A phenylalanine on a loop just beyond a helix is the landmark of this site on the rRNA small subunit methyltransferase F RNA-binding PUA-like domain-containing protein from Caldiarchaeum subterraneum. The binder is a 73-residue miniprotein. Every structure and every effect on binding described here is a model's prediction, at best an informed guess, and none has been measured.

Target sequence: MKKMERHELQHLSDEVLKGFGARLLTEGYVFVKTGEGKVRALTEEAYRAATLFRGVMNAGIYVAKQRKNFVTLTIEGCKFVTLPPEAHVVELTKEDALKWMRGDPVKVGKQNHKTVIGRYREHLLGTAVVDINGVAYPQVPKWRRLPPDTS

Starting binder: DELELFFKAAFKILKPLDLADYDIKGSAERDGDRLRFTATATPKDDPDSPFASTQEFVFVYDGDAKALEPFLQ

The landmark is the target's Phe53, against which the starting binder rests residues from its helices and its third strand. Each step changes the baseline, meaning the best design so far, and is compared with it. All changes are in the binder.

What does P16K do in the binder's first helix? Pro16 lies against the target's Glu45 and Ala46. The change brings a predicted gain and enters the baseline. Lys16 keeps those contacts, reaches Ala49, forms a salt bridge with Glu45 and has a backbone hydrogen bond to Thr43. Lysine probably suits this spot because its hydrocarbon stem can lie along the alanines while its charged tip meets the glutamate.

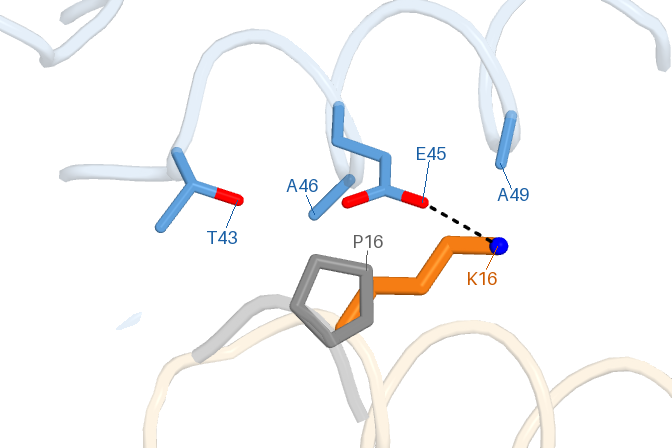
P16K beside the target's Thr43, Glu45, Ala46 and Ala49, with the old side chain gray, the new one orange and target residues blue. Each close-up shows one of several predicted models, with close polar atoms joined by dashes; only those that persist from model to model count as bonds in the text.

How does V60T fare in the third strand? Val60 pairs with the target's Asn58, backbone to backbone. The threonine version is superior by the score and is kept. Thr60 preserves the pairing and adds another hydrogen bond to Asn58, while the binder's Phe6 and Tyr61 pick up contact with the target's Met57. Threonine has valine's branched, strand-friendly shape plus a hydroxyl, which seems a better match for a polar neighbor.

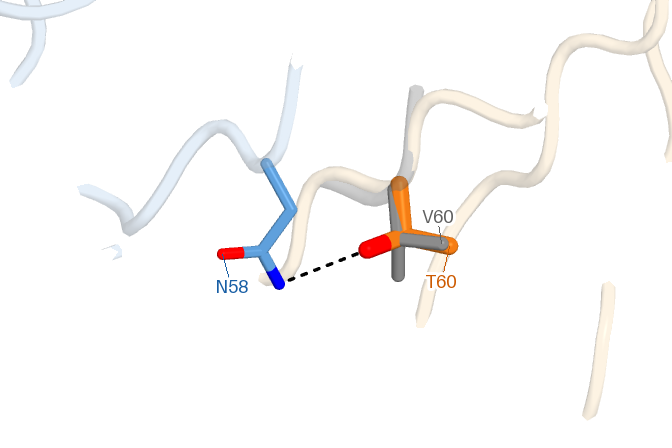
V60T with the target's Asn58.

What comes of S49D+E56R? Ser49, in a loop, has no steady partner, and Glu56, in the third strand, lies against the target's Trp143 and hydrogen-bonds to it. The modelled interface improves, and both changes are carried forward. Asp49 grazes the target's His123, and Arg56 rests on Trp143 without the hydrogen bond. The binder's Pro50 and Phe51 gain backbone hydrogen bonds to the target's Arg144 and His123 respectively, while its Thr54 loses one to Arg144. Arginine often sits well on aromatic rings, but this step cannot divide the credit between the changes.

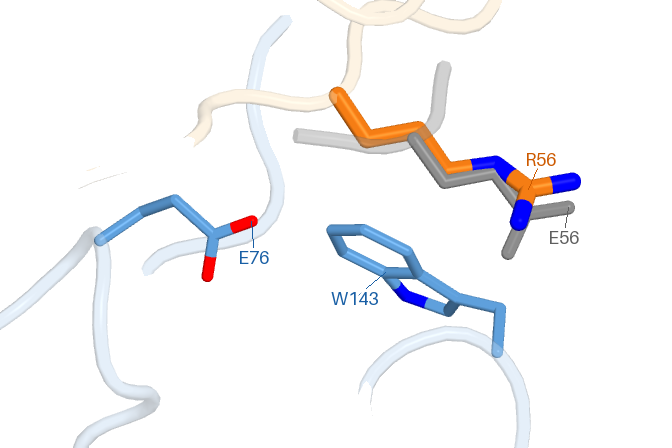
E56R with the target's Glu76 and Trp143.

And Q55L, next door? Gln55 leans on the target's Glu76. The new design outperforms the baseline in silico and replaces it. Leu55 touches both Glu76 and Lys79, and the binder's Arg56 gains a backbone hydrogen bond to Glu76. Those target residues are charged only at their tips, so leucine may be settling against their nonpolar stems.

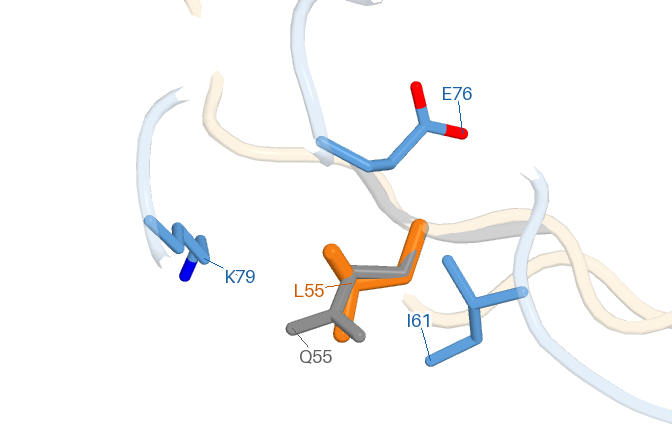
Q55L among the target's Ile61, Glu76 and Lys79.

What is the effect of F51L? The binder's Phe51 projects from a loop into a pocket lined by the target's Ala97, Leu98, Met101, Tyr120, His123 and Leu125, with a backbone hydrogen bond to His123. The change is predicted to be neutral, and the baseline keeps phenylalanine. Leu51 holds all of these contacts except Leu125. Apparently the pocket can accept a sizable hydrophobic side chain without an aromatic ring.

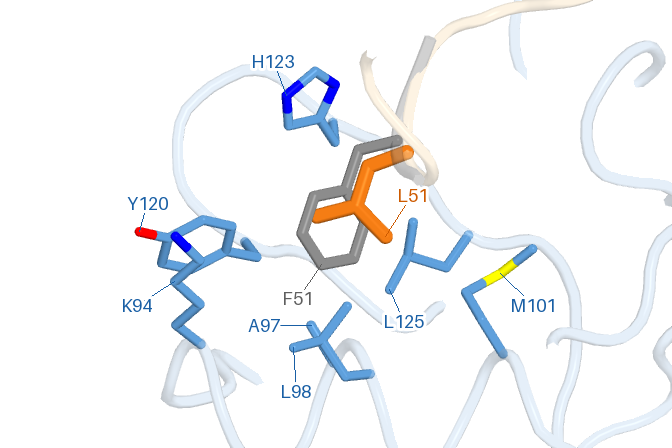
F51L with the target's Ala97, Leu98, Met101, Tyr120, His123 and Leu125.

What about Y22H in the first strand? Tyr22 only brushes the target's Lys79 in this baseline, although it hydrogen-bonds to it in the starting model. The result is a predicted loss, so tyrosine stays. His22 finds no lasting contact with the target. The shorter ring may fall short of the lysine, though so light a contact is only a partial explanation.

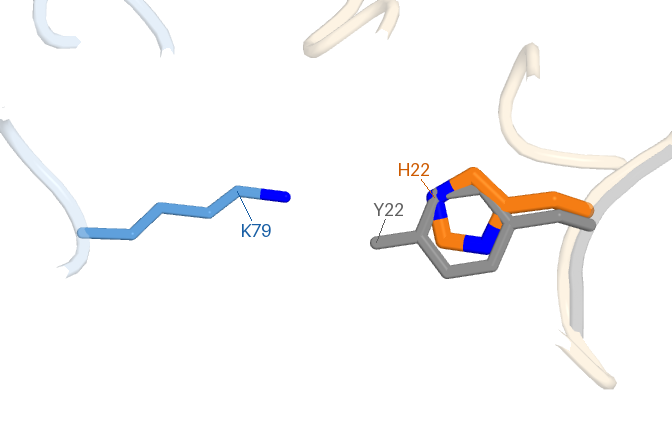
Y22H near the target's Lys79.

How does the binder respond to F59N+F71T? Phe59, in the third strand, covers the target's Val56 and Ala59, and Phe71, in the second helix, lies against its Ala49, Leu52 and Phe53. The modelled interface deteriorates sharply, and the pair is dropped. Asn59 retains only Ala59, and Thr71 only Phe53. The binder shifts on the target, its Leu17 leaving Leu42 and its Thr60 leaving Met57. Small polar side chains probably cannot cover this hydrophobic surface as the rings do, but the share of each change is unknown.

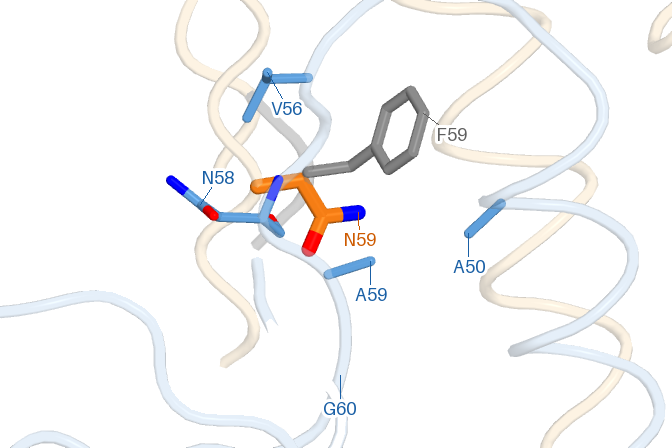
F59N with the target's Ala50, Val56, Asn58, Ala59 and Gly60.

Where does R56W lead? Arg56 rests on the target's Trp143 and has a backbone hydrogen bond to Glu76. The variant is far inferior by the score and is set aside. Trp56 still meets Trp143, but the bond to Glu76 disappears, as does that between the binder's Pro50 and the target's Arg144. Farther off, the binder's Ile13 and Leu17 lose Ala46 and Thr43 respectively. A rigid, bulky ring may disturb the seating of the binder where a flexible arginine fits.

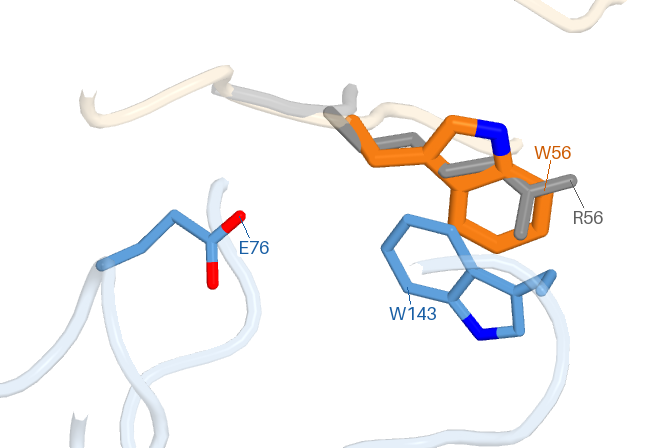
R56W with the target's Glu76 and Trp143.

What happens with Y61W, at the end of the same strand? Tyr61 lies over the target's Gly55 and Val56. The change is predicted to be strongly deleterious and is not kept. Trp61 contacts the target's Phe53 and Arg54 instead, while the binder's Ile13 gains Phe53 and its Asp62 loses Met57. The larger ring seems not to fit the place that tyrosine occupies over the glycine.

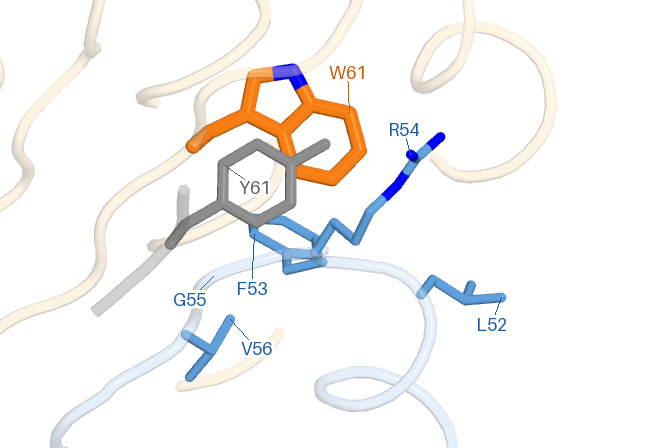
Y61W along the target's Leu52, Phe53, Arg54, Gly55 and Val56.

How does L17M turn out, in the loop after the first helix? Leu17 sits against the target's Leu42, Thr43, Ala46 and Ile61. The modelled interface improves, and methionine joins the baseline. Met17 touches Leu42, Ala46 and Ile61 but no longer Thr43, so the contacts alone do not explain the gain. An unbranched hydrophobic chain may simply mold itself to this patch more easily.

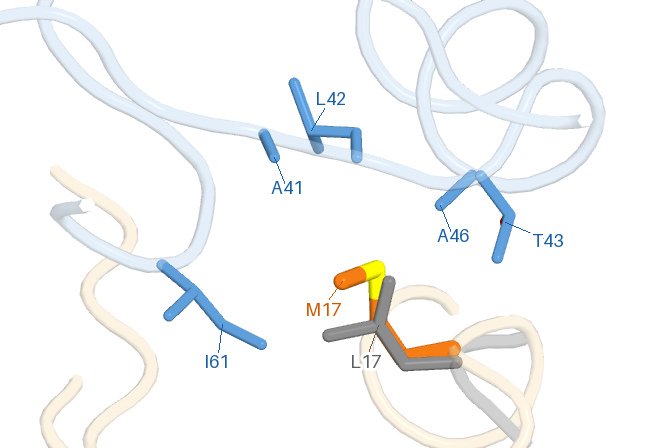
L17M with the target's Ala41, Leu42, Thr43, Ala46 and Ile61.

What follows from M17Q+Y61M? Met17 occupies the target's Leu42, Ala46 and Ile61 patch, and Tyr61 covers its Gly55 and Val56. Together the changes give a large predicted loss, and neither is adopted. Gln17 has no steady contact, and Met61 lies on Phe53 and Val56. The binder's Ile13 comes off the target's Ala46, Ala49 and Ala50, while its Phe59 gains Ala50 and Phe53. The first helix seems to lose its footing, but this step alone cannot say which change is responsible.

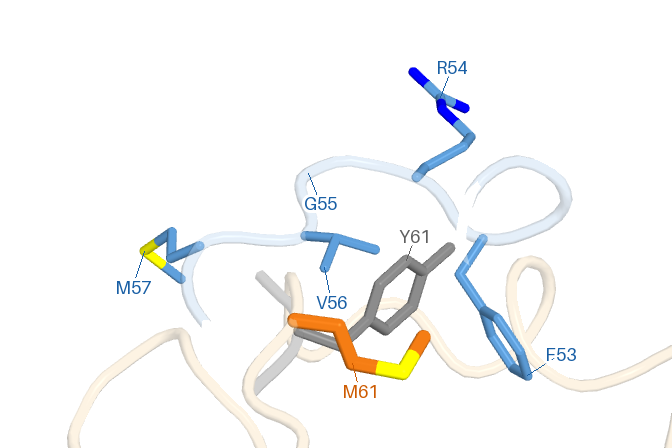
Y61M with the target's Phe53, Arg54, Gly55, Val56 and Met57.

What does M17Q do by itself? Met17 again starts against the target's Leu42, Ala46 and Ile61. This design underperforms in silico by a wide margin and is discarded. Gln17 holds none of those contacts, the binder's Ile13 loses the target's Ala49 and Ala50, and Lys16 loses its backbone bond to Thr43. Glutamine is close to methionine in size, so its polar amide is the likely mismatch. M17Q suffices for a large predicted loss, which leaves the effect of Y61M unresolved.

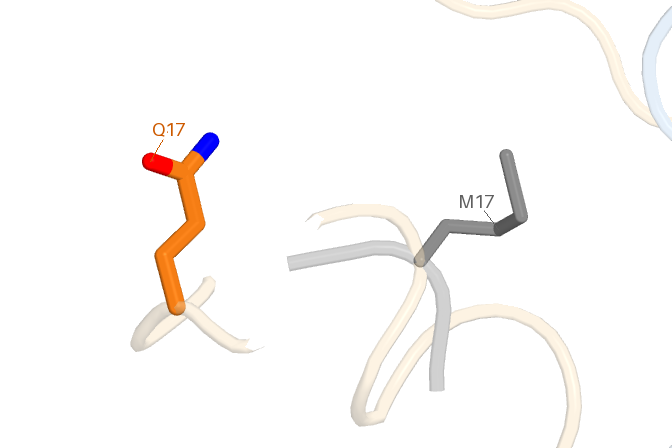
M17Q, with the old binder overlaid on the new pose and no target residue near enough to draw.

How does K16W compare? Lys16 lies along the target's Glu45, Ala46 and Ala49, with a salt bridge to Glu45 and a backbone hydrogen bond to Thr43. Tryptophan is inferior by the score, so lysine remains. Trp16 keeps the packing and the backbone bond but cannot form the salt bridge, and the binder's Pro50 loses its bond to the target's Arg144. With lysine ahead of both proline and tryptophan, the positive charge is probably what counts.

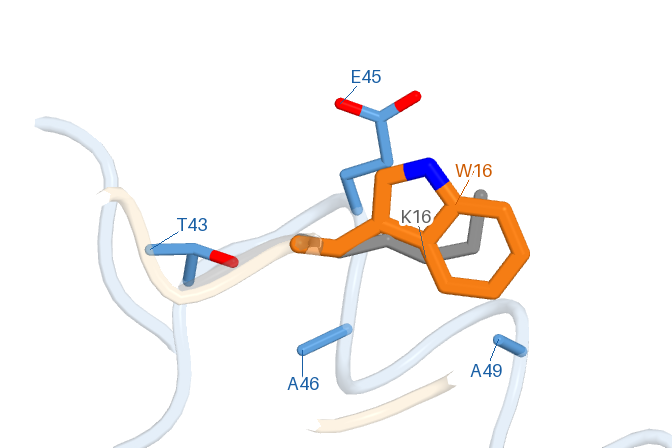
K16W with the target's Thr43, Glu45, Ala46 and Ala49.

What does F51L do now that the baseline carries Met17? Phe51 still fills the target pocket of Ala97, Leu98, Met101, Tyr120, His123 and Leu125. The two designs are about level in silico, and phenylalanine stays. Leu51 again gives up only Leu125 and preserves the backbone bond to His123, supporting the idea that either hydrophobic shape serves here.

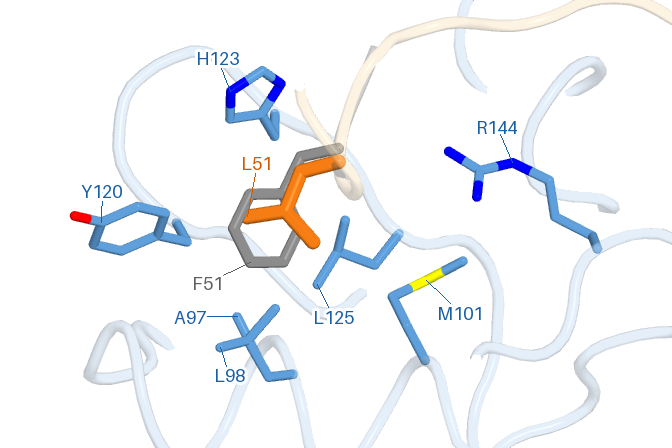
F51L with the target's Ala97, Leu98, Met101, Tyr120, His123, Leu125 and Arg144.

What about D18Q, in the loop beside Met17? Asp18 makes only glancing contact with the target's Thr43. The score is essentially unmoved, and the baseline stands. Gln18 settles more fully against Thr43, but this contact, likely at the rim of the interface, seems to add little.

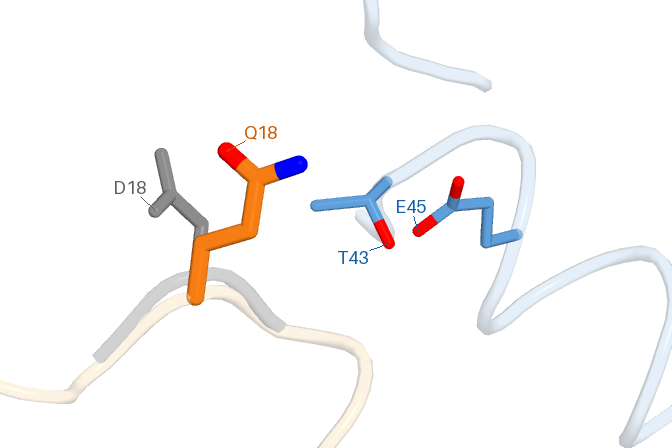
D18Q near the target's Thr43 and Glu45.

How does F57R play out in the third strand? Phe57 lies on the target's Gly60. The modelled interface deteriorates markedly, and the change is rejected. Arg57 has a backbone hydrogen bond to the target's Arg40 but leaves Gly60. The binder's Ile13, Met17 and Asp49 also lose their respective contacts with Ala46, Leu42 and His123. Glycine leaves a flat stretch of backbone exposed, which a ring probably covers better than a charged chain can.

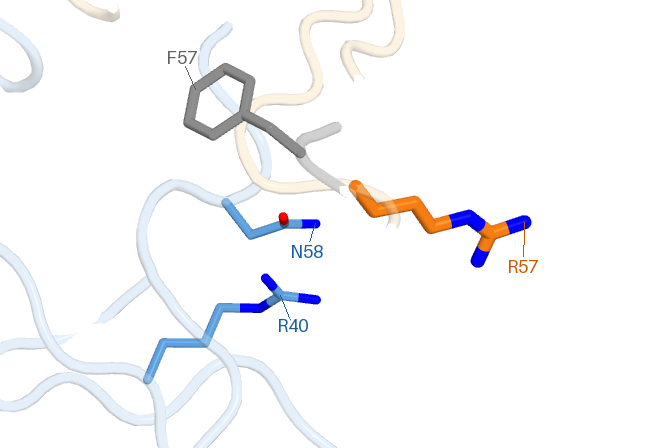
F57R with the target's Arg40 and Asn58, the old binder overlaid on the new pose.

What is the result of R34S in the second strand? Arg34 just skims the target's Met57. The change is predicted to be neutral and is not taken up. Ser34 has no steady target contact, and the hydrogen bond from the binder's Asp49 to the target's His123 lapses. Neither interaction appears to bear much weight.

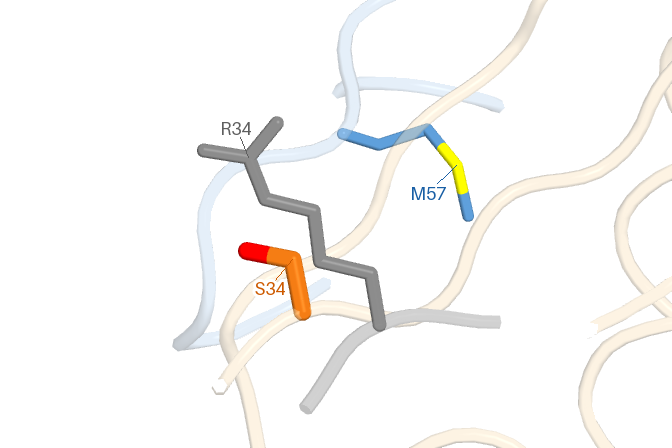
R34S near the target's Met57.

What does reversing a charge with R56D do? Arg56 lies on the target's Trp143, its backbone bonded to Glu76. The change is predicted to be deleterious, and arginine is retained. Asp56 keeps the backbone bond and gains a salt bridge with Arg144, but leaves Trp143 and brings a negative charge close to Glu76. The binder's Pro50 also loses the target's Leu98 and its bond to Arg144. Repulsion and lost packing probably outweigh the new bridge. Taken with R56W, this suggests that the position suits a long, flexible, positive side chain.

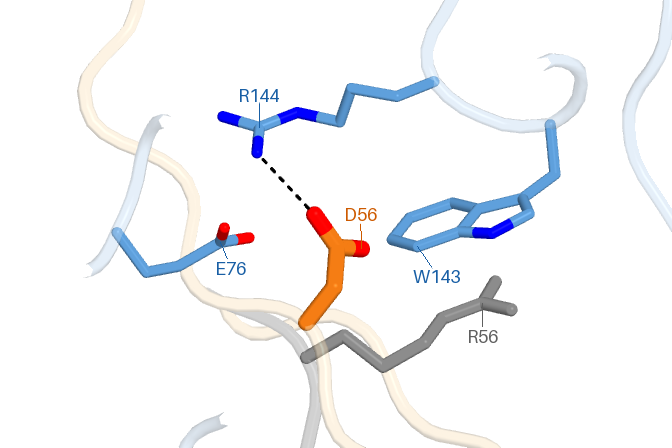
R56D with the target's Glu76, Trp143 and Arg144.

How does M17P fare? Met17 reaches the target's Leu42, Ala46 and Ile61. The outcome is a large predicted loss, so methionine stays. Pro17 makes no steady contact, the binder's Lys16 loses the target's Thr43 and Ala49, and its Ile13 loses Ala50. Proline is nonpolar but short, and it constrains the backbone. Alongside the leucine, methionine and glutamine results, this implies a need for both reach and hydrophobicity.

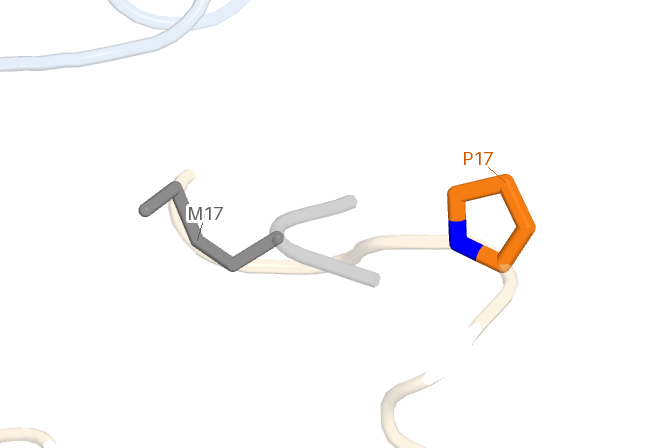
M17P, with the old binder overlaid on the new pose and no target residue close enough to show.

The best design overall carries P16K+L17M+S49D+Q55L+E56R+V60T. It is far superior to the starting binder by the score, and its interface is predicted with confidence.

Final binder: DELELFFKAAFKILKKMDLADYDIKGSAERDGDRLRFTATATPKDDPDDPFASTLRFVFTYDGDAKALEPFLQ

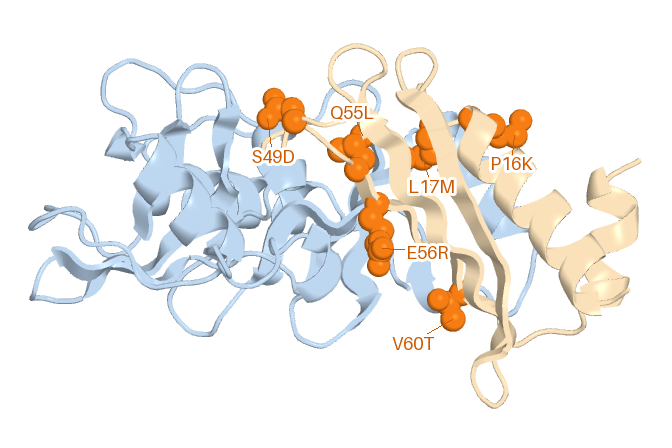
The whole final complex, with the target pale blue, the binder pale orange and the side chains that differ from the start as orange spheres.

For this target, the predictions favor a binder strand paired with the backbone between Gly55 and Gly60, with hydrophobic contacts on either side. Along that strand they favor leucine at 55 against Glu76 and Lys79, arginine at 56 on Trp143, phenylalanine at 57 over Gly60, threonine at 60 beside Asn58 and tyrosine at 61 over Gly55 and Val56. The binder's Phe59 and Phe71, tested only together, are best kept over the nonpolar surface around the target's Phe53 and Val56.

Near the target's Glu45 and Ala46, the models prefer lysine at binder position 16 for the salt bridge and a long hydrophobic side chain at 17, with methionine ahead of leucine. The target pocket around Leu98 and Met101 takes phenylalanine or leucine at 51, tyrosine is preferred to histidine at 22, and positions 18 and 34 tolerate the changes tried. The predictions argue against glutamine or proline at 17, tryptophan at 16, 56 or 61, aspartate at 56, arginine at 57, and small polar residues at 59 and 71 together.